The target is the surface-adhesin protein E-like domain-containing protein from Alphaproteobacteria.

Target sequence: MIKKLIIFFTLFIVFFSNKAFADWEKFGETESATYYINFNETSYDDKYIYYWVLTDYFKEQENSFITSKYFSKKVYKQTDCKRFRTSAMQIILYENKMSEGNILINESYKESSFTTPIFESIGFEELEQICSHIEK

Starting minibinder: MDDDFRPVRRSSGSTPRSRRRRRRMRRIQREFFRERGFKIQTANGNIDPAVLAAFNREVERRLAA

Co-folded model of the target and the binder:
Amino acid sequence: MIKKLIIFFTLFIVFFSNKAFADWEKFGETESATYYINFNETSYDDKYIYYWVLTDYFKEQENSFITSKYFSKKVYKQTDCKRFRTSAMQIILYENKMSEGNILINESYKESSFTTPIFESIGFEELEQICSHIEK
Amino acid sequence: MDDDFRPVRRSSGSTPRSRRRRRRMRRIQREFFRERGFKIQTANGNIDPAVLAAFNREVERRLAA
């Protein structure tokens, strides 16, 4: 009885841990970073798709408003796939790679500011991947 | 600062719908910049905000039609 309960609890913990750490899927890279989307934490309304994009830099980055350097960034995106344009809703800068370590900046935006990315940019690839994923 | 405009080096695989969208967007962008004589500056992700705004308006016009 106790051994079966321990095994069940262990499986439960592994399940939740995997969901929290293993959901980043690479969709491209640039000269400076590798880029990921979390396809398992998307939200929809009638018009927009909401998701996180993780940027994992190859080298430490500097920001003029903080003294600490950062290695990764998450951006919460609001994307209109019909019009192929996107808006950043929240930006979080992390001390370490892959959104690990201390949060150095966490800014949210009340108003949308939509932009269509140019062809052959990482932003174009982002929209193409998220919109293709949702549009079966 | 504007990572979204940096040139992609390597992308994931594509679907047929993705390939059609890619061709359409490529054509719109090529025509827009050729007609106006603008040069695309994607190497470091810097694009003149006025040019970008005009390009975004043109994309909206074509996709809404």
């Amino acid at each position: 009885m106790i051994k079966k309960l321990i095994i069940f609890f262990t499986l439960f913990i592994v399940f939740f841990s995997n969901k929290a750490f293993a959901d980043w899927e690479k969709f491209g890279e640039t000269e400076s970073a590798t880029y990921y989307i979390n396809f398992n934490e998307t939200s929809y309304d009638d018009k927009y798709i909401y998701y996180w994009v993780l940027t994992d830099y190859f080298k430490e980055q500097e920001n003029s408003f903080i003294t600490s350097k950062y290695f990764s960034k998450k951006v919460y995106k609001q994307t209109d796939c019909k019009r192929f344009r996107t808006s950043a809703m929240q930006i979080i800068l992390y001390e370490n790679k892959m959104s690990e370590g201390n949060i150095l900046i966490n800014e949210s935006y009340k108003e949308s500011s939509f932009t269509t990315p140019i062809f052959e940019s990482i932003g174009f690839e982002e929209l193409e991947q998220i919109c293709s994923h949702i549009e079966k | 600062m504007d990572d979204d405009f940096r040139p992609v080096r390597r992308s994931s695989g594509s679907t047929p719908r993705s390939r059609r969208r890619r061709r359409r967007m490529r054509r719109i962008q090529r025509e827009f910049f050729r007609e106006r004589g603008f040069k695309i500056q994607t190497a470091n992700g810097n694009i003149d905000p006025a040019v970008l705004a005009a390009f975004n308006r043109e994309v909206e016009r074509r996709l809404a039609a």

All structures and outcomes here are computed rather than measured, with each effect judged by comparing predicted interfaces.

## Round 1: positions 60 and 63

In the binder's second helix, E60 forms salt bridges with target R83 and R85, and L63 rests against R83. Could E to K at position 60, with L to Y at position 63, give the binder a tighter hold?

No, the predicted hold is looser, so the starting design remains the reference, the best design so far. The variant cannot be placed reliably. Lysine may be repelled by the arginines, but its effect cannot be separated from the tyrosine's.

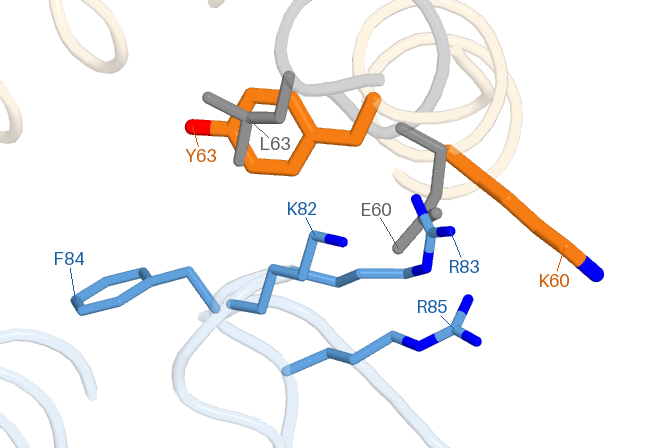
E to K at position 60 and L to Y at position 63 near target R83 and R85, with old side chains gray, new ones orange and target residues blue. Each close-up shows one of several predicted models, with close polar atoms joined by dashes; a bond that most other predictions lack is treated as absent in the text.

## Round 2: position 18

The binder's loop residue S18 hydrogen-bonds to target E128. Should S to A at position 18 make binding worse?

No, predicted binding is about the same, and the reference stays. Alanine only grazes target E128 and S132. The binder also shifts, losing links from its D3 and D4 to target Y57, K73 and K77. The contacts do not explain why this costs so little.

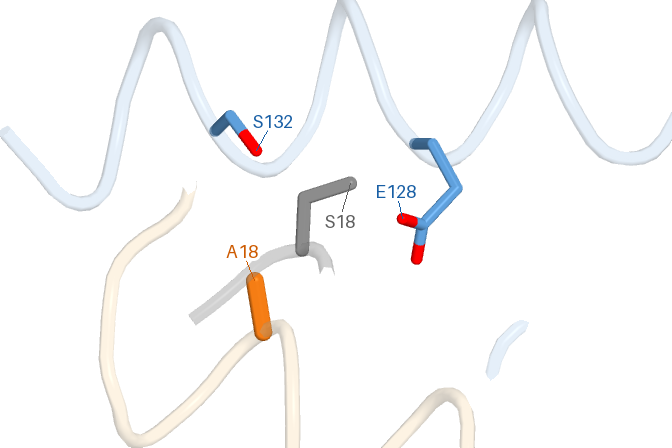
S to A at position 18, beside target E128 and S132.

## Round 3: position 47

I47, in a binder loop, leans on target I118. How does binding shift, if at all, with I to H at position 47?

It is not predicted to shift, so I47 stays. Histidine keeps the contact, and binder F5 also settles against I118. The ring seems an adequate substitute for the branched side chain.

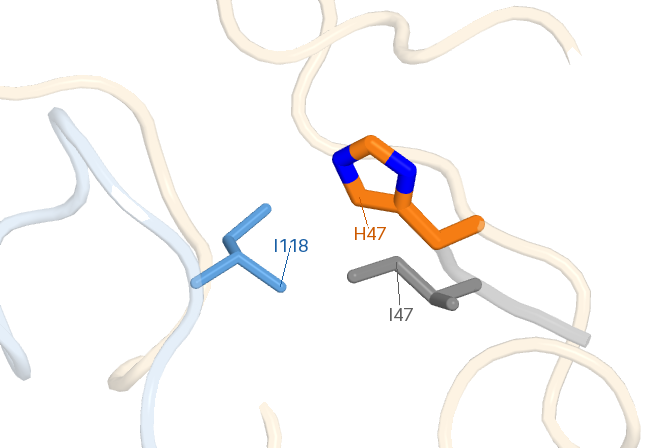
I to H at position 47, beside target I118.

## Round 4: position 5

The binder's loop residue F5 brushes target T115, P117, I118 and S121. How would F to E at position 5 change engagement?

It leaves modelled engagement unchanged and is not kept. Glutamate hydrogen-bonds to the backbone of target I118, while binder V8 loses contact with target E125. The aromatic ring appears dispensable.

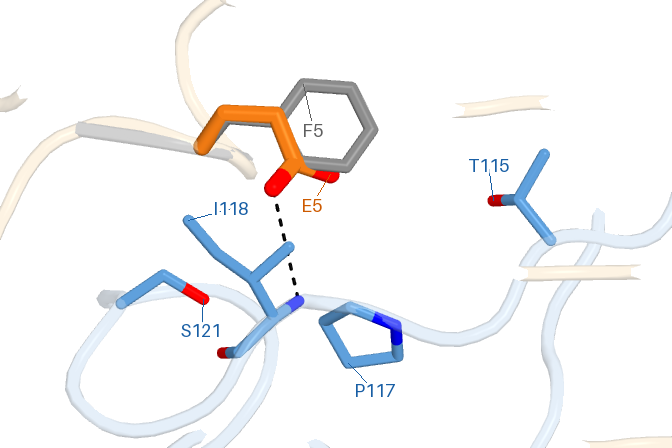
F to E at position 5, among target T115, P117, I118 and S121.

## Round 5: positions 9 and 18

In the binder's strand, R9 pairs backbones with target E29 and lies against T30 and E31, while binder S18 bonds to target E128. Could R to T at position 9, with S to N at position 18, tighten the hold?

No, the computed hold stays similar, and neither is kept. Threonine preserves the pairing and adds a bond to E29's backbone but leaves E31. Asparagine lies against E128 and bonds to its backbone. Binder V8 and L63 lose contacts, so gains and losses may cancel.

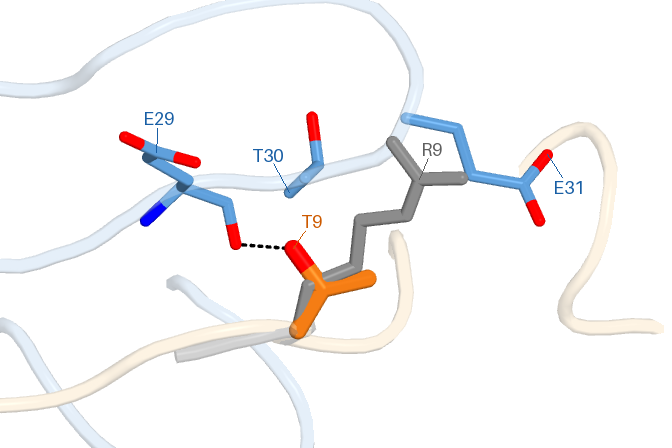
R to T at position 9, alongside target E29, T30 and E31.

## Round 6: positions 22 and 29

In the binder's first helix, R22 touches target F119 and F124 and forms salt bridges with E125 and E128. Binder Q29 rests on target I118 and F119, bonding to the latter's backbone. Should R to M at position 22, with Q to V at position 29, make binding worse?

Yes, it is predicted to be worse than the reference, and both are dropped. No dependable arrangement emerges. Methionine cannot form salt bridges and valine's side chain cannot hydrogen-bond, so either loss could be responsible.

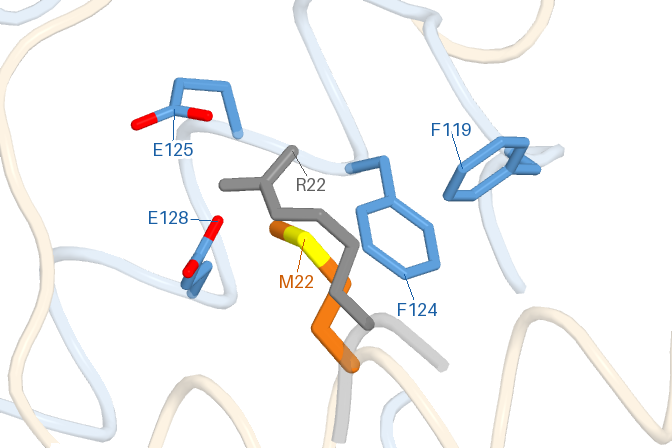
R to M at position 22, near target F119, F124, E125 and E128.

## Round 7: positions 5 and 9

Binder F5 skims the target around I118, and binder R9 runs along target E29, T30 and E31. How does binding shift with F to N at position 5 and R to K at position 9?

Predicted binding shifts upward, and both substitutions enter the reference. Asparagine nestles against I118 and hydrogen-bonds to its backbone. Lysine keeps the strand contacts and also presses on E29, though binder V8 leaves target E125. A closer fit at either site may help, but neither substitution is tested alone.

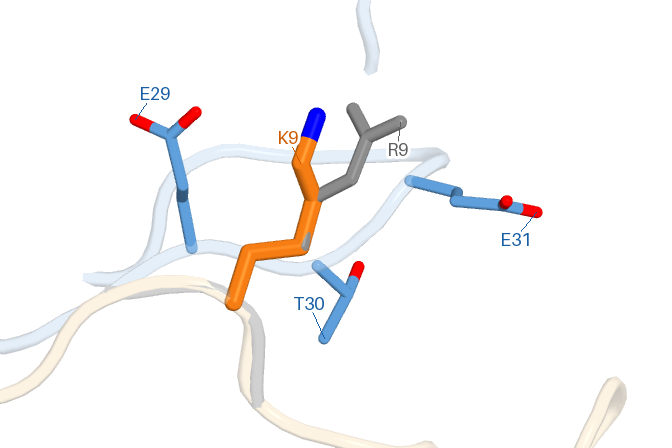
R to K at position 9, alongside target E29, T30 and E31.

## Round 8: positions 3 and 55

The binder's loop residue D3 hydrogen-bonds to target Y57 and forms a salt bridge with K73. F55, in its second helix, covers target I118. How would D to A at position 3 and F to R at position 55 change engagement?

They greatly weaken predicted engagement and are discarded. The binder's placement becomes uncertain. Losing a charge pair, bringing a charge to a hydrophobic contact, or both could explain it.

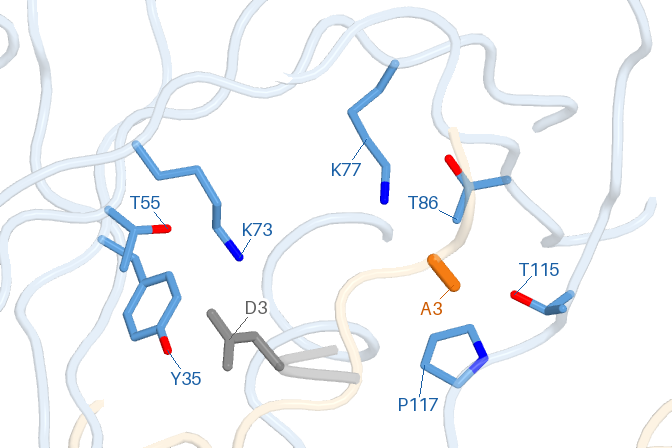
D to A at position 3, overlaid on the earlier design's pose, near target Y35, T55, K73 and K77.

## Round 9: positions 4 and 26

The binder's loop residue D4 forms a salt bridge with target K77 but sits near the like-charged E126. R26, in its first helix, leans on target F119. Could D to N at position 4 and R to E at position 26 tighten the hold?

No, the expected hold stays similar, and the reference stands. Asparagine keeps the backbone bonds to target S121 and G123, and glutamate still meets F119, while binder R22 stops resting on target E128. Neutralizing position 4 may trade an attraction for relief from a repulsion.

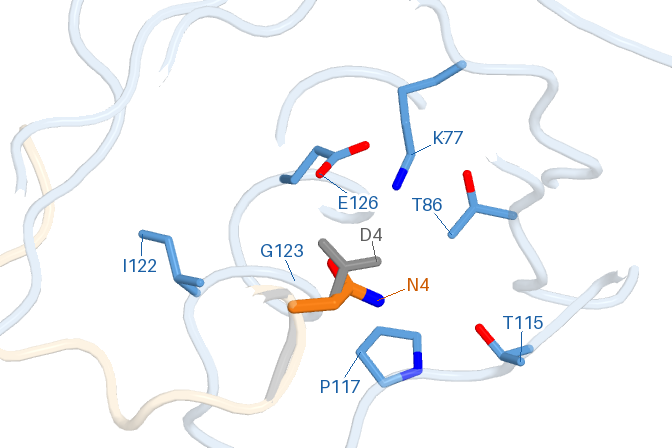
D to N at position 4, near target K77, G123 and E126.

## Round 10: position 18

Binder S18 still hydrogen-bonds to target E128. Should the variant with S to Q at position 18 bind worse?

No, it is predicted to bind about as well as the reference, and serine stays. Glutamine lies against E128 and bonds to target S132, while binder S11 loses contact with target E125, possibly an even exchange.

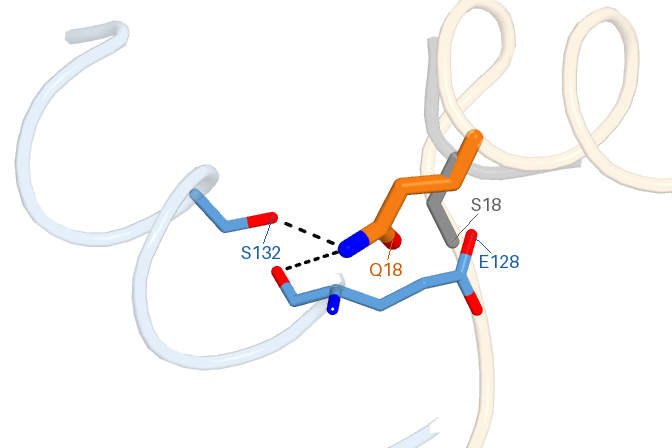
S to Q at position 18, beside target E128 and S132.

## Round 11: positions 21 and 47

R21, in the binder's first helix, rests on target F84 and forms a salt bridge with E135. Binder I47 now only grazes target I118. How does binding shift with R to K at position 21 and I to E at position 47?

Computed binding shifts sharply downward, and neither is kept. The modelled complex is too uncertain to read. Lysine may be a poor replacement for arginine's broad, flat tip, or glutamate may be unwelcome beside I118, where histidine is tolerated.

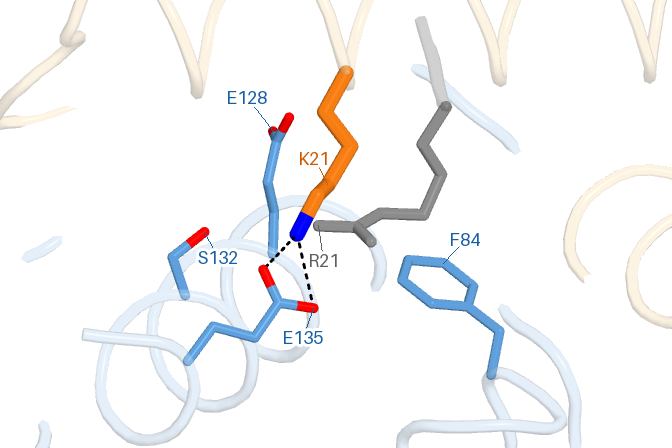
R to K at position 21, near target F84, E128, S132 and E135.

## Round 12: position 60

Binder E60 pairs its charge with target R83 and R85. How would E to Q at position 60 change engagement?

It strengthens predicted engagement and joins the reference. Glutamine gives up the salt bridges, hydrogen-bonds to R83's backbone and lies against R85. Its amide can donate a hydrogen bond, unlike glutamate, and avoids the positive charge tried in round 1, which may be why it suits this site.

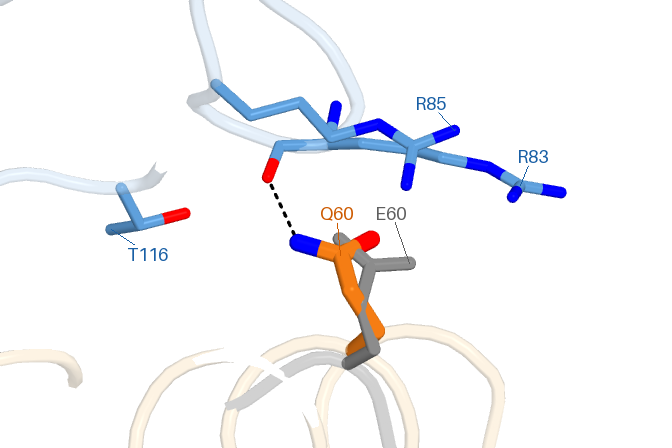
E to Q at position 60, near target R83, R85 and T116.

## Round 13: position 25

M25, in the binder's first helix, touches target F124. Could M to F at position 25 give a tighter hold?

Yes, the modelled hold is tighter, and the substitution is carried forward. Phenylalanine meets both F84 and F124 of the target, probably filling this aromatic patch better. Among other adjustments, binder R22 leaves F124 and binder R10 pairs backbones with target E29.

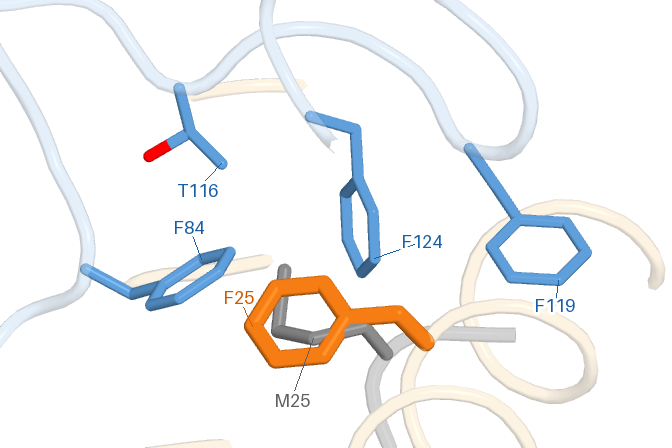
M to F at position 25, among target F84, T116, F119 and F124.

## Round 14: position 8

The binder's loop residue V8 shares a backbone bond with target E120 and touches E120, S121 and I122. Should V to L at position 8 make binding worse?

No, this variant is predicted to bind better and becomes the reference. Leucine keeps the backbone bond and lies against target S121, I122 and E125. Binder S11, S12 and G13 gain hydrogen bonds to target E125, G28 and F27 respectively, although binder R17 leaves target E135. The longer side chain may help seat the neighbouring strand.

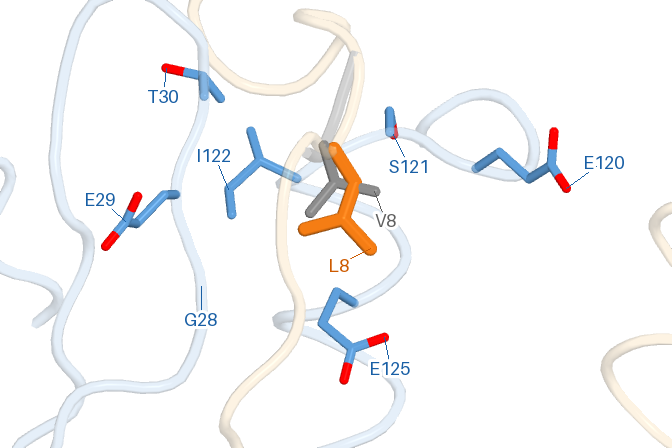
V to L at position 8, near target E120, S121, I122 and E125.

## Round 15: position 14

S14, in a binder loop, hydrogen-bonds to target E25. Does binding shift with S to A at position 14?

No shift is predicted, and serine stays. Alanine loses the bond and merely brushes target E25 and Q129, suggesting that this bond contributes little.

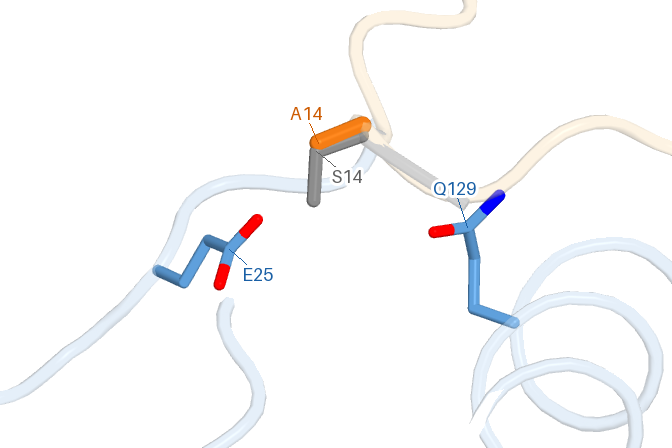
S to A at position 14, beside target E25 and Q129.

## Round 16: position 56

N56, in the binder's second helix, touches target T115 and bonds to the backbone of T116. How would N to Q at position 56 change engagement?

It weakens computed engagement and is dropped. Glutamine keeps both contacts and also presses on T116, while binder Q60 gains a bond to target T116 and leaves R85. The extra length may disturb that neighbour, though the contacts give no clear explanation.

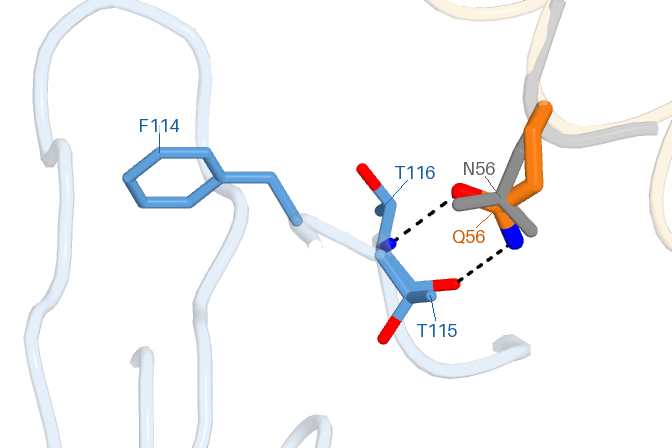
N to Q at position 56, alongside target F114, T115 and T116.

## Round 17: position 18

Binder S18 now bonds to target E128 through its own backbone. Could S to Q at position 18 tighten the hold of this reference?

No, the predicted hold is looser, so serine remains. Glutamine meets target E128 and S132 as in round 10, and binder R17 regains target E135. However, binder R10 and S12 lose backbone pairing with target E29 and F27. That loss may explain why a previously neutral substitution now carries a cost.

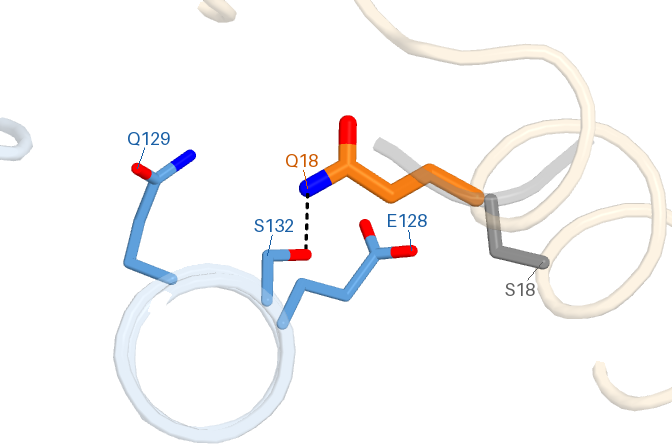
S to Q at position 18, near target E128, Q129 and S132.

## Round 18: positions 8 and 45

Binder L8 lies against target S121, I122 and E125, while G45, in a binder loop, has no lasting target contact. Should L to A at position 8, with G to I at position 45, make binding worse?

Yes, predicted binding is worse than the reference, and neither is kept. Alanine retains the backbone bond to target E120 but rests only on I122, and binder R10 and S12 lose their backbone pairing. This fits a need for bulk at position 8, although isoleucine, still away from the target, could also strain its loop.

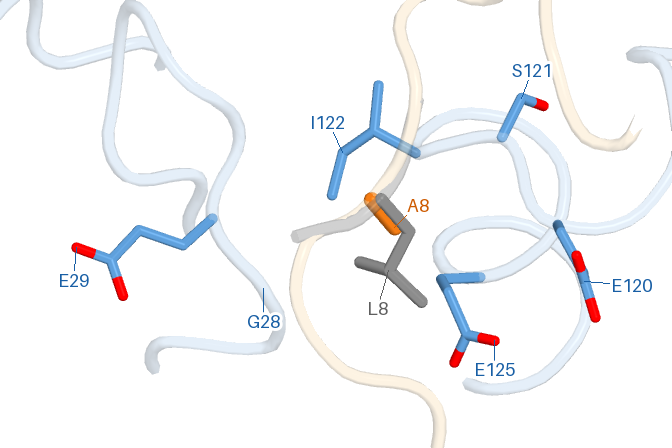
L to A at position 8, near target E120, S121, I122 and E125.

## What the predictions favor

The best design comes from round 14 and is predicted to bind far better than the start, with a confidently modelled interface. It carries N5, L8, K9, F25 and Q60.

Final sequence: MDDDNRPLKRSSGSTPRSRRRRRRFRRIQREFFRERGFKIQTANGNIDPAVLAAFNREVQRRLAA

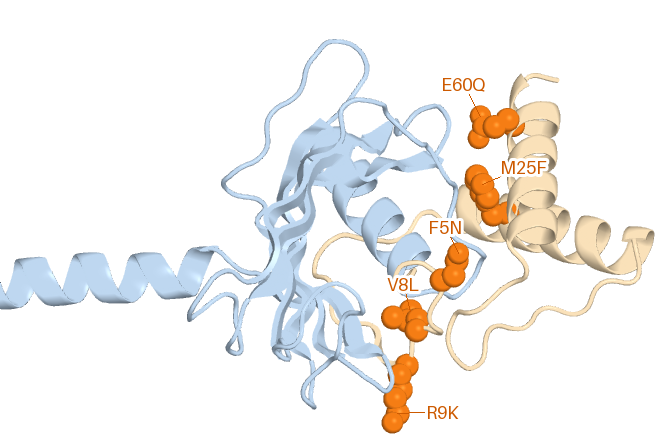
The whole final complex, with the target pale blue, the binder pale orange and side chains that differ from the start as orange spheres.

The predictions favor a binder whose residues 9 to 13 pair backbones with target F27 and E29, with leucine at position 8 against target I122 and E125. They also favor an aromatic ring at position 25 against target F84 and F124, a neutral amide at position 60 beside target R83 and R85, and the shorter amide, asparagine, at position 56. Binder N5 and K9 are favored as a pair.

Binder D3, R21, R22, Q29 and F55 seem worth preserving for their charge pairs and their contacts with target F84, I118 and F119, although the evidence comes only from double substitutions. With the same caution, the predictions argue against charges at positions 47 and 55, lysine at position 60 and a small side chain at position 8. They also favor keeping position 18 small, since a new side-chain contact may not repay lost backbone pairing.